# Side-chain replacements in a minibinder against a DUF3224 protein

Target, a DUF3224 domain-containing protein from Nocardioidaceae (possibly one domain of it): MNTYGNKASTTMTVARWIEAAYVDIDGEGTRMGDDVYIPTRGLTTAETDYTYAGEIEGKGVARMIGAYGNPAGGAVFEAYEQFTGSIAGQEGSCVWRISGTYADKTVRSHLAVVPGLGTGGLEGLVGEADMVLSEEGGGESYGFVLSYDWS

Starting minibinder, 66 residues: REKRPTKEEKEELRKIGDRFIEKLKKKGPTEKNKRAIAAVEKMLFMYEVFGVPSIKEALLEFIAKQ

Predicted starting complex, target first:
């Protein structure tokens, strides 16, 4: 459970998504436009860029590894993202690690600030967030809340 | 800011995707049909939840090639 005393909310938009398989076990996958290929079973790398609006405002640049299995669309993923912008009015950059799953039309992920990689006003930032993204409410909610503090 | 799909645009694409999914379900539960359904459902999720606008053209192209 969260032990941090401050909260900052945000909404996240995907600005760019490129994903390709480096392991394609069955040679059977889904191409989603020119930039994204998802294997039925395999491993991918992805480049994702994000824009944040809210109490966390700025841009994120991430590199992700995805592990895909069985045709029901299950996946496990991990990423590191550098955020640049402001959090609760403090401007700088930081890095967070993201890990999660996609199953049953739901993304569940955990974000943890990597200690020691903050700059400027974000030096010393520590924190975490949990995110559950589904079609609930017609797909209108895609935000999360960072629980954070300063070390 | 990027153009994000409106609520109306999300609803319209959902109708198109669901109609296609129902068409495939009536053809039977082959592995090919199951994979196509899963792909459409994943694309709809990315469009509705993440608001990735390029998914619209990808879905329409996917359906047209089936």
């Amino acid at each position: 459970m969260n032990t941090y005393g401050n909260k900052a909310s945000t909404t996240m938009t995907v600005a760019r998504w490129i994903e390709a398989a480096y392991v394609d076990i069955d040679g059977e996958g889904t191409r989603m436009g020119d930039d994204v290929y998802i294997p039925t079973r395999g491993l991918t790398t992805a480049e994702t860029d994000y824009t944040y609006a809210g109490e966390i405002e700025g841009k994120g640049v991430a590199r992700m590894i995805g592990a895909y299995g069985n045709p029901a669309g299950g996946a496990v993923f991990e990423a590191y993202e550098q955020f640049t912008g402001s959090i609760a009015g403090q401007e700088g950059s930081c890095v967070w690690r993201i890990s999660g799953t996609y199953a049953d039309k739901t993304v569940r992920s955990h974000l943890a600030v990597v200690p020691g990689l903050g700059t400027g006003g974000l030096e010393g930032l520590v924190g975490e967030a949990d995110m559950v993204l589904s079609e609930e409410g017609g797909g209108e909610s895609y935000g999360f809340v960072l629980s954070y503090d300063w070390s | 800011r990027e153009k994000r799909p409106t609520k109306e645009e999300k609803e319209e694409l959902r109708k198109i995707g669901d109609r296609f999914i129902e068409k495939l379900k009536k053809k039977g539960p082959t592995e090919k049909n199951k994979r196509a359904i899963a792909a459409v459902e994943k694309m709809l999720f990315m469009y509705e939840v993440f608001g990735v606008p390029s998914i619209k053209e990808a879905l329409l192209e996917f359906i047209a090639k089936q």

The site lay across the target's β-strands and adjoining loops, which offered both nonpolar and charged side chains. All structures and effects below are predictions from a structural model, unconfirmed by experiment. Residues belong to the binder unless identified as the target's.

(1) Glu2→Trp + Met46→Phe. Computed binding went up sharply from the starting design, which could not be placed reliably on the target. Trp2, in the N-terminal loop, lay against target Ala15, Arg16 and Trp17 and hydrogen-bonded to the backbone of that alanine. Phe46, in helix 2, met target Met32, Val36 and Ile38. The rings probably anchored the binder by covering exposed strand surface, although their contributions were not separated. This design became the running best.

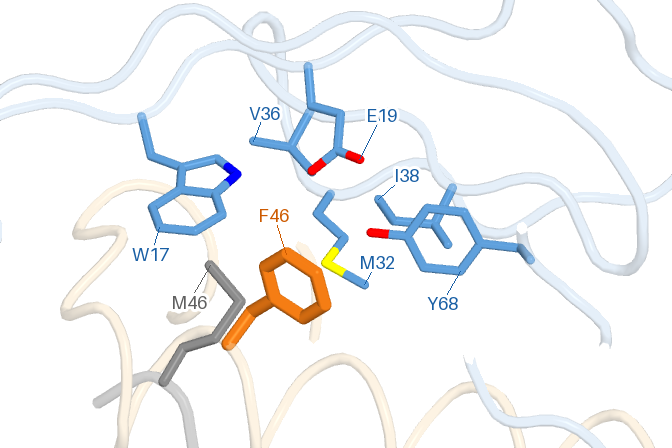
Met46→Phe near target Trp17, Met32, Val36 and Ile38, with the old side chain gray, the new one orange and target residues blue. In every panel, a dashed line is a polar contact in that particular model; the description keeps to bonds found in a majority of the models.

(2) Lys42→Leu + Phe50→Leu. Computed binding went up. In helix 2, Leu42 retained the lysine's contacts with target Met32 and Ile38 and added target Tyr102, plausibly suiting this nonpolar patch better than a charge. Leu50 still touched target Trp17 but lost the phenylalanine's reach to target Val107 and Leu133. Both replacements were carried forward.

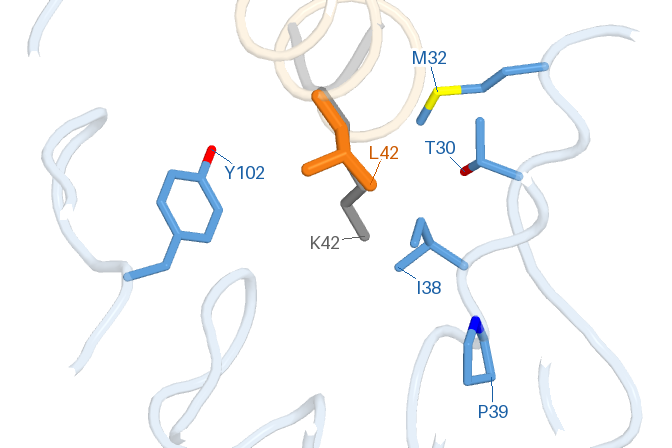
Lys42→Leu beside target Met32, Ile38 and Tyr102.

(3) Glu8→Lys + Ala38→Glu + Glu48→Ile. With these replacements, computed binding went up. Glu48, in helix 2, had sat near the similarly charged target Glu135; isoleucine rested against that residue, presumably relieving repulsion. Positions 8 and 38 made no persistent target contact before or after. All three replacements entered the running best.

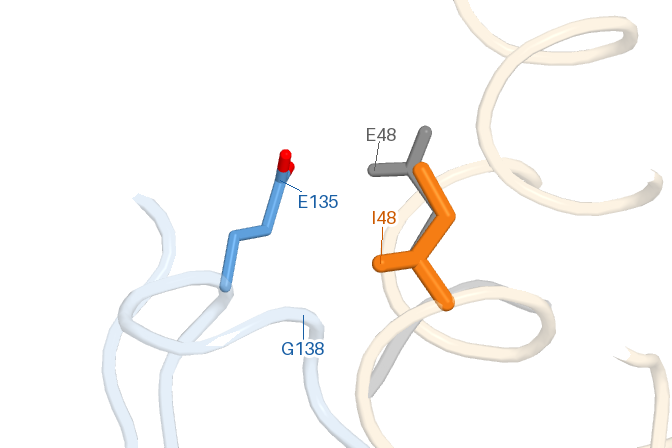
Glu48→Ile near target Glu135 and Gly138.

(4) Arg35→Lys + Ile48→Phe + Ile55→Thr. Computed binding went down, leaving design 3 as the running best. The positions kept their respective target partners, Glu28, Glu135 and Met32, so these contacts did not explain the decline. Elsewhere, Arg4 lost target Thr13 and Ala39 lost target Thr30, suggesting a shifted fit.

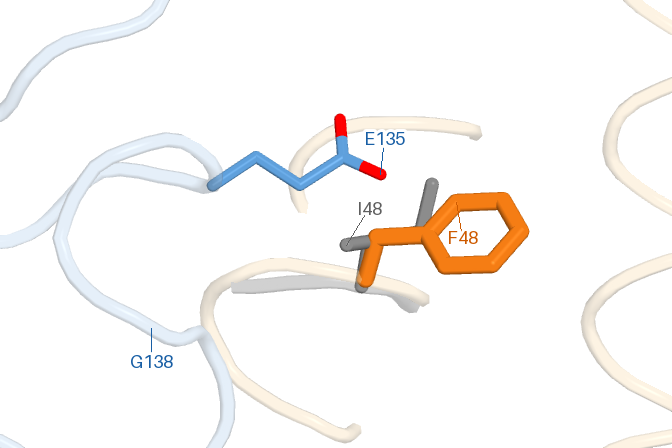
Ile48→Phe near target Glu135 and Gly138.

(5) Trp2→Glu + Leu42→Ile + Phe46→Met. Computed binding went down, and the design was set aside. Glu2 gave up the tryptophan's hold on target Val14 through Trp17. Ile42 no longer reached target Tyr102, and Met46 lost target Met32 and Ile38. Reduced packing at any of the three could have contributed.

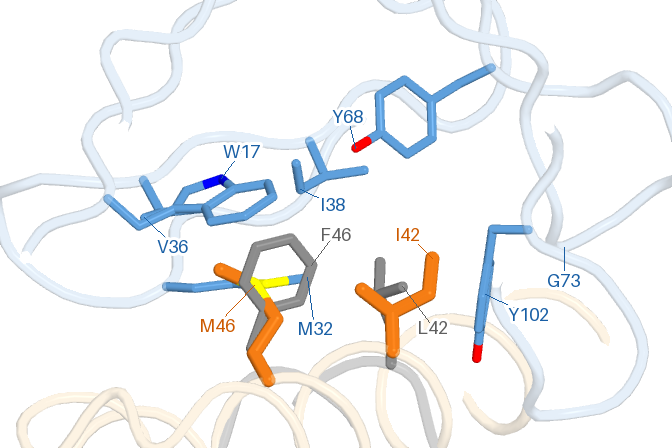
Phe46→Met + Leu42→Ile among target Trp17, Met32, Val36, Ile38 and Tyr102.

(6) Trp2→Ile + Arg35→Phe + Ile55→Glu. Against design 3, computed binding went down steeply. Ile2 maintained none of the tryptophan's contacts. Phe35, in helix 2, touched target Glu28 but could not reproduce the arginine's salt bridge. In helix 3, Glu55 lost target Met32, a nonpolar neighbor probably ill suited to a carboxylate.

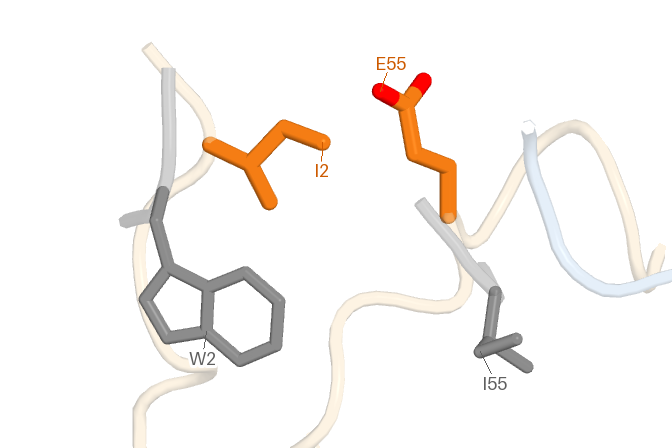
Trp2→Ile + Ile55→Glu, with the old binder overlaid on the new pose and no target residue near enough to draw.

(7) Lys10→Met + Leu42→Asp + Ala58→His. Computed binding went down. In helix 1, Met10 lacked the lysine's hydrogen bonds to the backbone of target Gly138 and Gly139. Asp42 hydrogen-bonded to target Tyr102 but lost target Ile38 and returned a charge to the nonpolar patch. His58 added hydrogen bonds to target Asp34, apparently too little compensation.

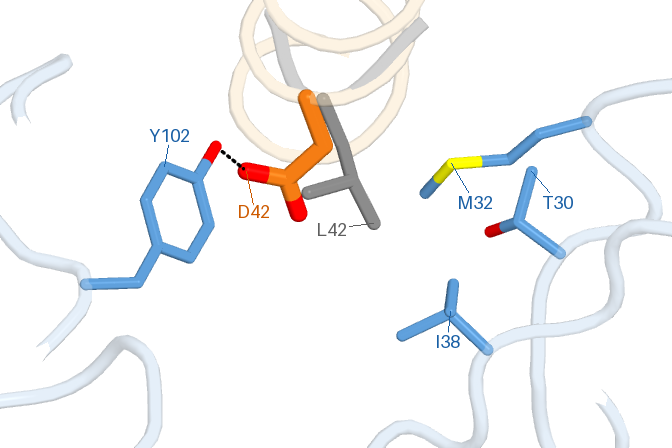
Leu42→Asp beside target Met32, Ile38 and Tyr102.

(8) Lys10→Glu + Arg35→Met + Val49→Leu. Computed binding went down by a wide margin. Position 10 lost its hydrogen bonds to the target's glycine loop, and position 35 its salt bridge to target Glu28. Leu49, in helix 2, kept the valine's contacts with target Leu133, Ser134, Glu135 and Tyr142. The missing polar links, including Glu41's salt bridge to target Lys105, offered the likelier explanation.

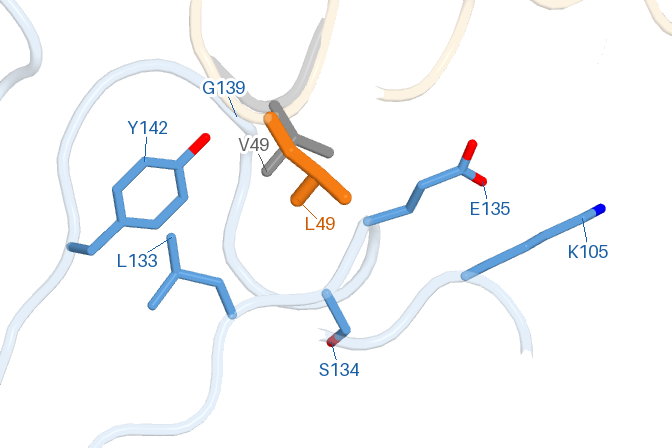
Val49→Leu near target Leu133, Ser134, Glu135 and Tyr142.

(9) Arg14→Lys + Ala39→Ile. Computed binding was essentially unchanged, and design 3 remained the running best. Lys14, in helix 1, preserved the salt bridge to target Glu135 and stayed near the positive target Lys105. Ile39 only grazed target Thr30, against which the smaller alanine had rested.

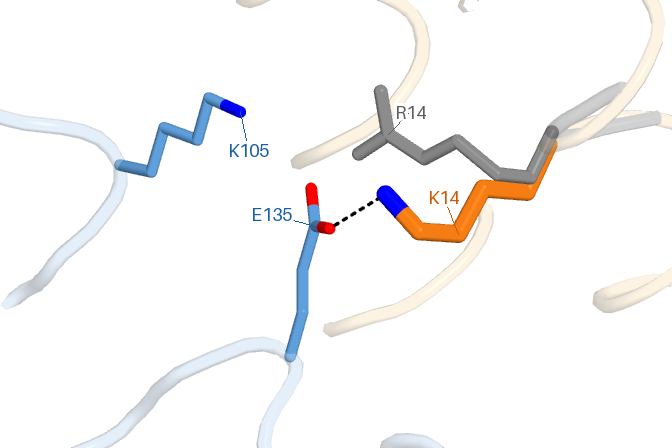
Arg14→Lys with target Lys105 and Glu135.

(10) Arg1→Asn + Arg14→Lys. Computed binding stayed about level, and neither replacement was kept. Neither residue at position 1 engaged the target steadily. Here Lys14 lacked the salt bridge to target Glu135, and Glu41 lost its bridge to target Lys105, suggesting that neither pair was essential.

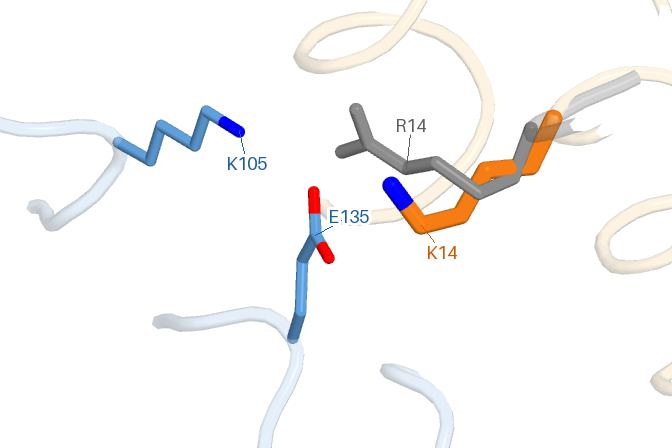
Arg14→Lys near target Lys105 and Glu135.

(11) Phe45→Leu + Val49→Phe + Ala58→Ser. Relative to the running best, computed binding went down. Leu45, in helix 2, kept target Tyr102 but lost target Lys105 and Val107. Phe49 added packing against target Val107 and Tyr142, and Ser58 hydrogen-bonded to the backbone of target Gly33. With both gains and losses, the contacts identified no single cause.

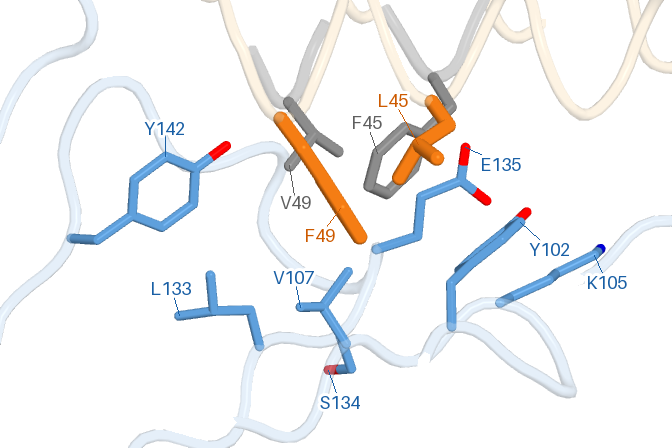
Val49→Phe + Phe45→Leu among target Tyr102, Val107, Leu133 and Tyr142.

(12) Phe45→Tyr + Val49→Tyr. Computed binding went down sharply. Tyr45 lost target Lys105, Tyr49 lost target Leu133, and neighboring Ile48 parted from target Glu135. A bulky, hydroxyl-bearing ring may have fitted poorly where the compact valine had sat, although position 45 could also have contributed.

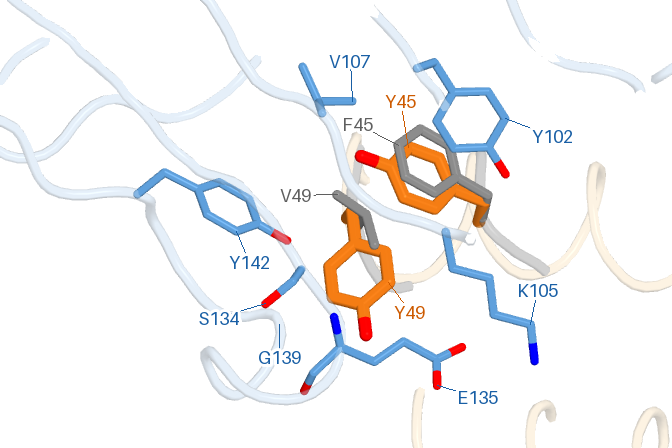
Val49→Tyr + Phe45→Tyr among target Tyr102, Lys105, Glu135 and Tyr142.

(13) Phe45→Tyr + Ile48→Asn. For this pair, computed binding went down. Tyr45 kept the phenylalanine's contacts and added hydrogen bonds to the backbone of target Val107 and Leu133, while Asn48 added one to target Glu135. These bonds perhaps failed to repay the cost of stripping water from the new polar groups.

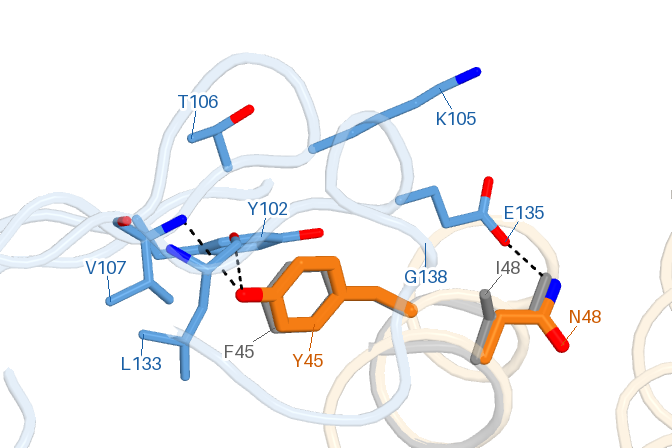
Phe45→Tyr + Ile48→Asn near target Tyr102, Val107, Leu133 and Glu135.

(14) Lys7→Tyr + Ile55→Lys. Computed binding went down. Position 7 lost only a glancing contact with target Glu140. Lys55 left target Met32 and merely brushed target Val36, while Leu42 and Phe46 also lost that methionine. As in design 6, a charge at position 55 appeared to disturb nonpolar packing.

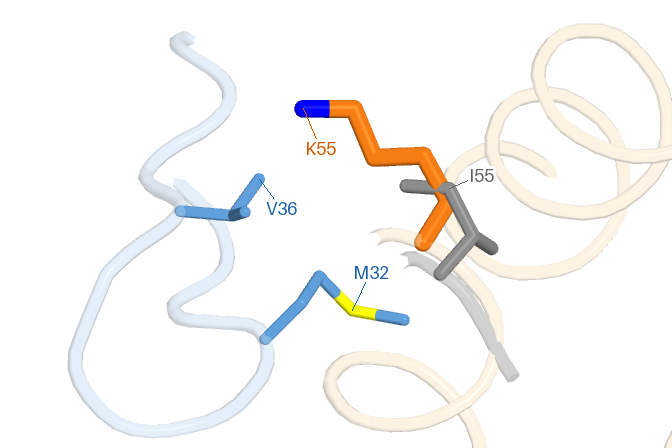
Ile55→Lys beside target Met32 and Val36.

(15) Arg4→Gln + Phe45→Leu. Computed binding hardly moved, so the running best was retained. Gln4, in the N-terminal loop, stayed against target Thr13 and gained a hydrogen bond to the backbone of target Val14. Leu45 again lost target Lys105 and Val107, a loss that was either tolerated or offset.

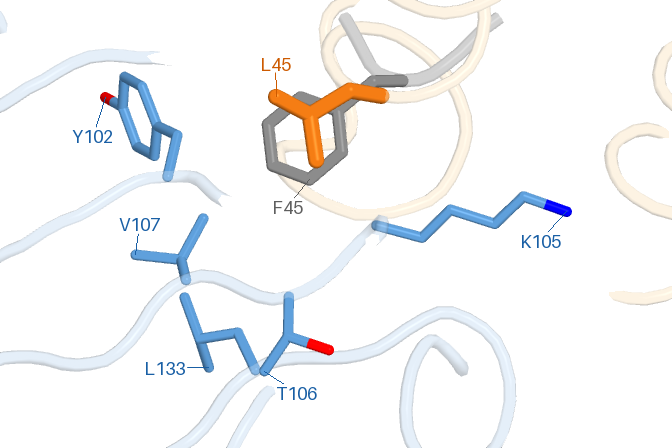
Phe45→Leu near target Tyr102, Lys105 and Val107.

(16) Trp2→Val + Ala58→Asn. Computed binding went down greatly. Val2 made no lasting target contact, and both Arg4's contact with target Thr13 and Arg35's salt bridge to target Glu28 disappeared. Asn58 kept target Met32 and added a hydrogen bond to the backbone of target Gly33, making the missing tryptophan the more probable cause.

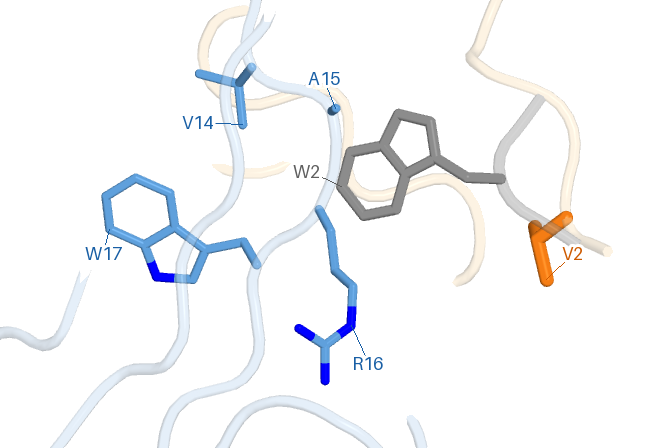
Trp2→Val beside target Val14, Ala15, Arg16 and Trp17.

Design 3 was the best overall, with a confidently predicted interface and computed binding far above that of the start. It carried Glu2→Trp + Glu8→Lys + Ala38→Glu + Lys42→Leu + Met46→Phe + Glu48→Ile + Phe50→Leu.

Final sequence: RWKRPTKKEKEELRKIGDRFIEKLKKKGPTEKNKRAIEAVELMLFFYIVLGVPSIKEALLEFIAKQ

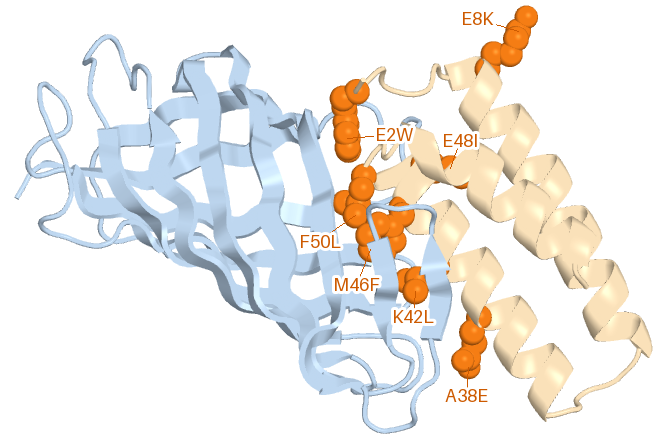
The whole final complex, with the target pale blue, the binder pale orange and side chains that differ from the start as orange spheres.

Because replacements always came in groups, the preferences at individual positions remained inferences. The predictions favored a nonpolar face on helix 2, with Leu42 and Phe46 covering the patch around target Met32 and Ile38, supported by Ile55 from helix 3. Along that face, they favored a hydrophobic residue at 45 against target Tyr102, isoleucine at 48 beside target Glu135, compact valine at 49 against target Leu133, and leucine at 50 on target Trp17. At the edges, they favored the large Trp2 ring over target Val14 through Trp17, Lys10 donating hydrogen bonds to the target's glycine loop, and Arg35 paired with target Glu28.

The predictions disfavored designs that removed Trp2, placed a charge at 42 or 55, put an acidic or polar residue at 48, introduced tyrosine at 45, or enlarged position 49. Extra hydrogen bonds did not by themselves ensure stronger computed binding.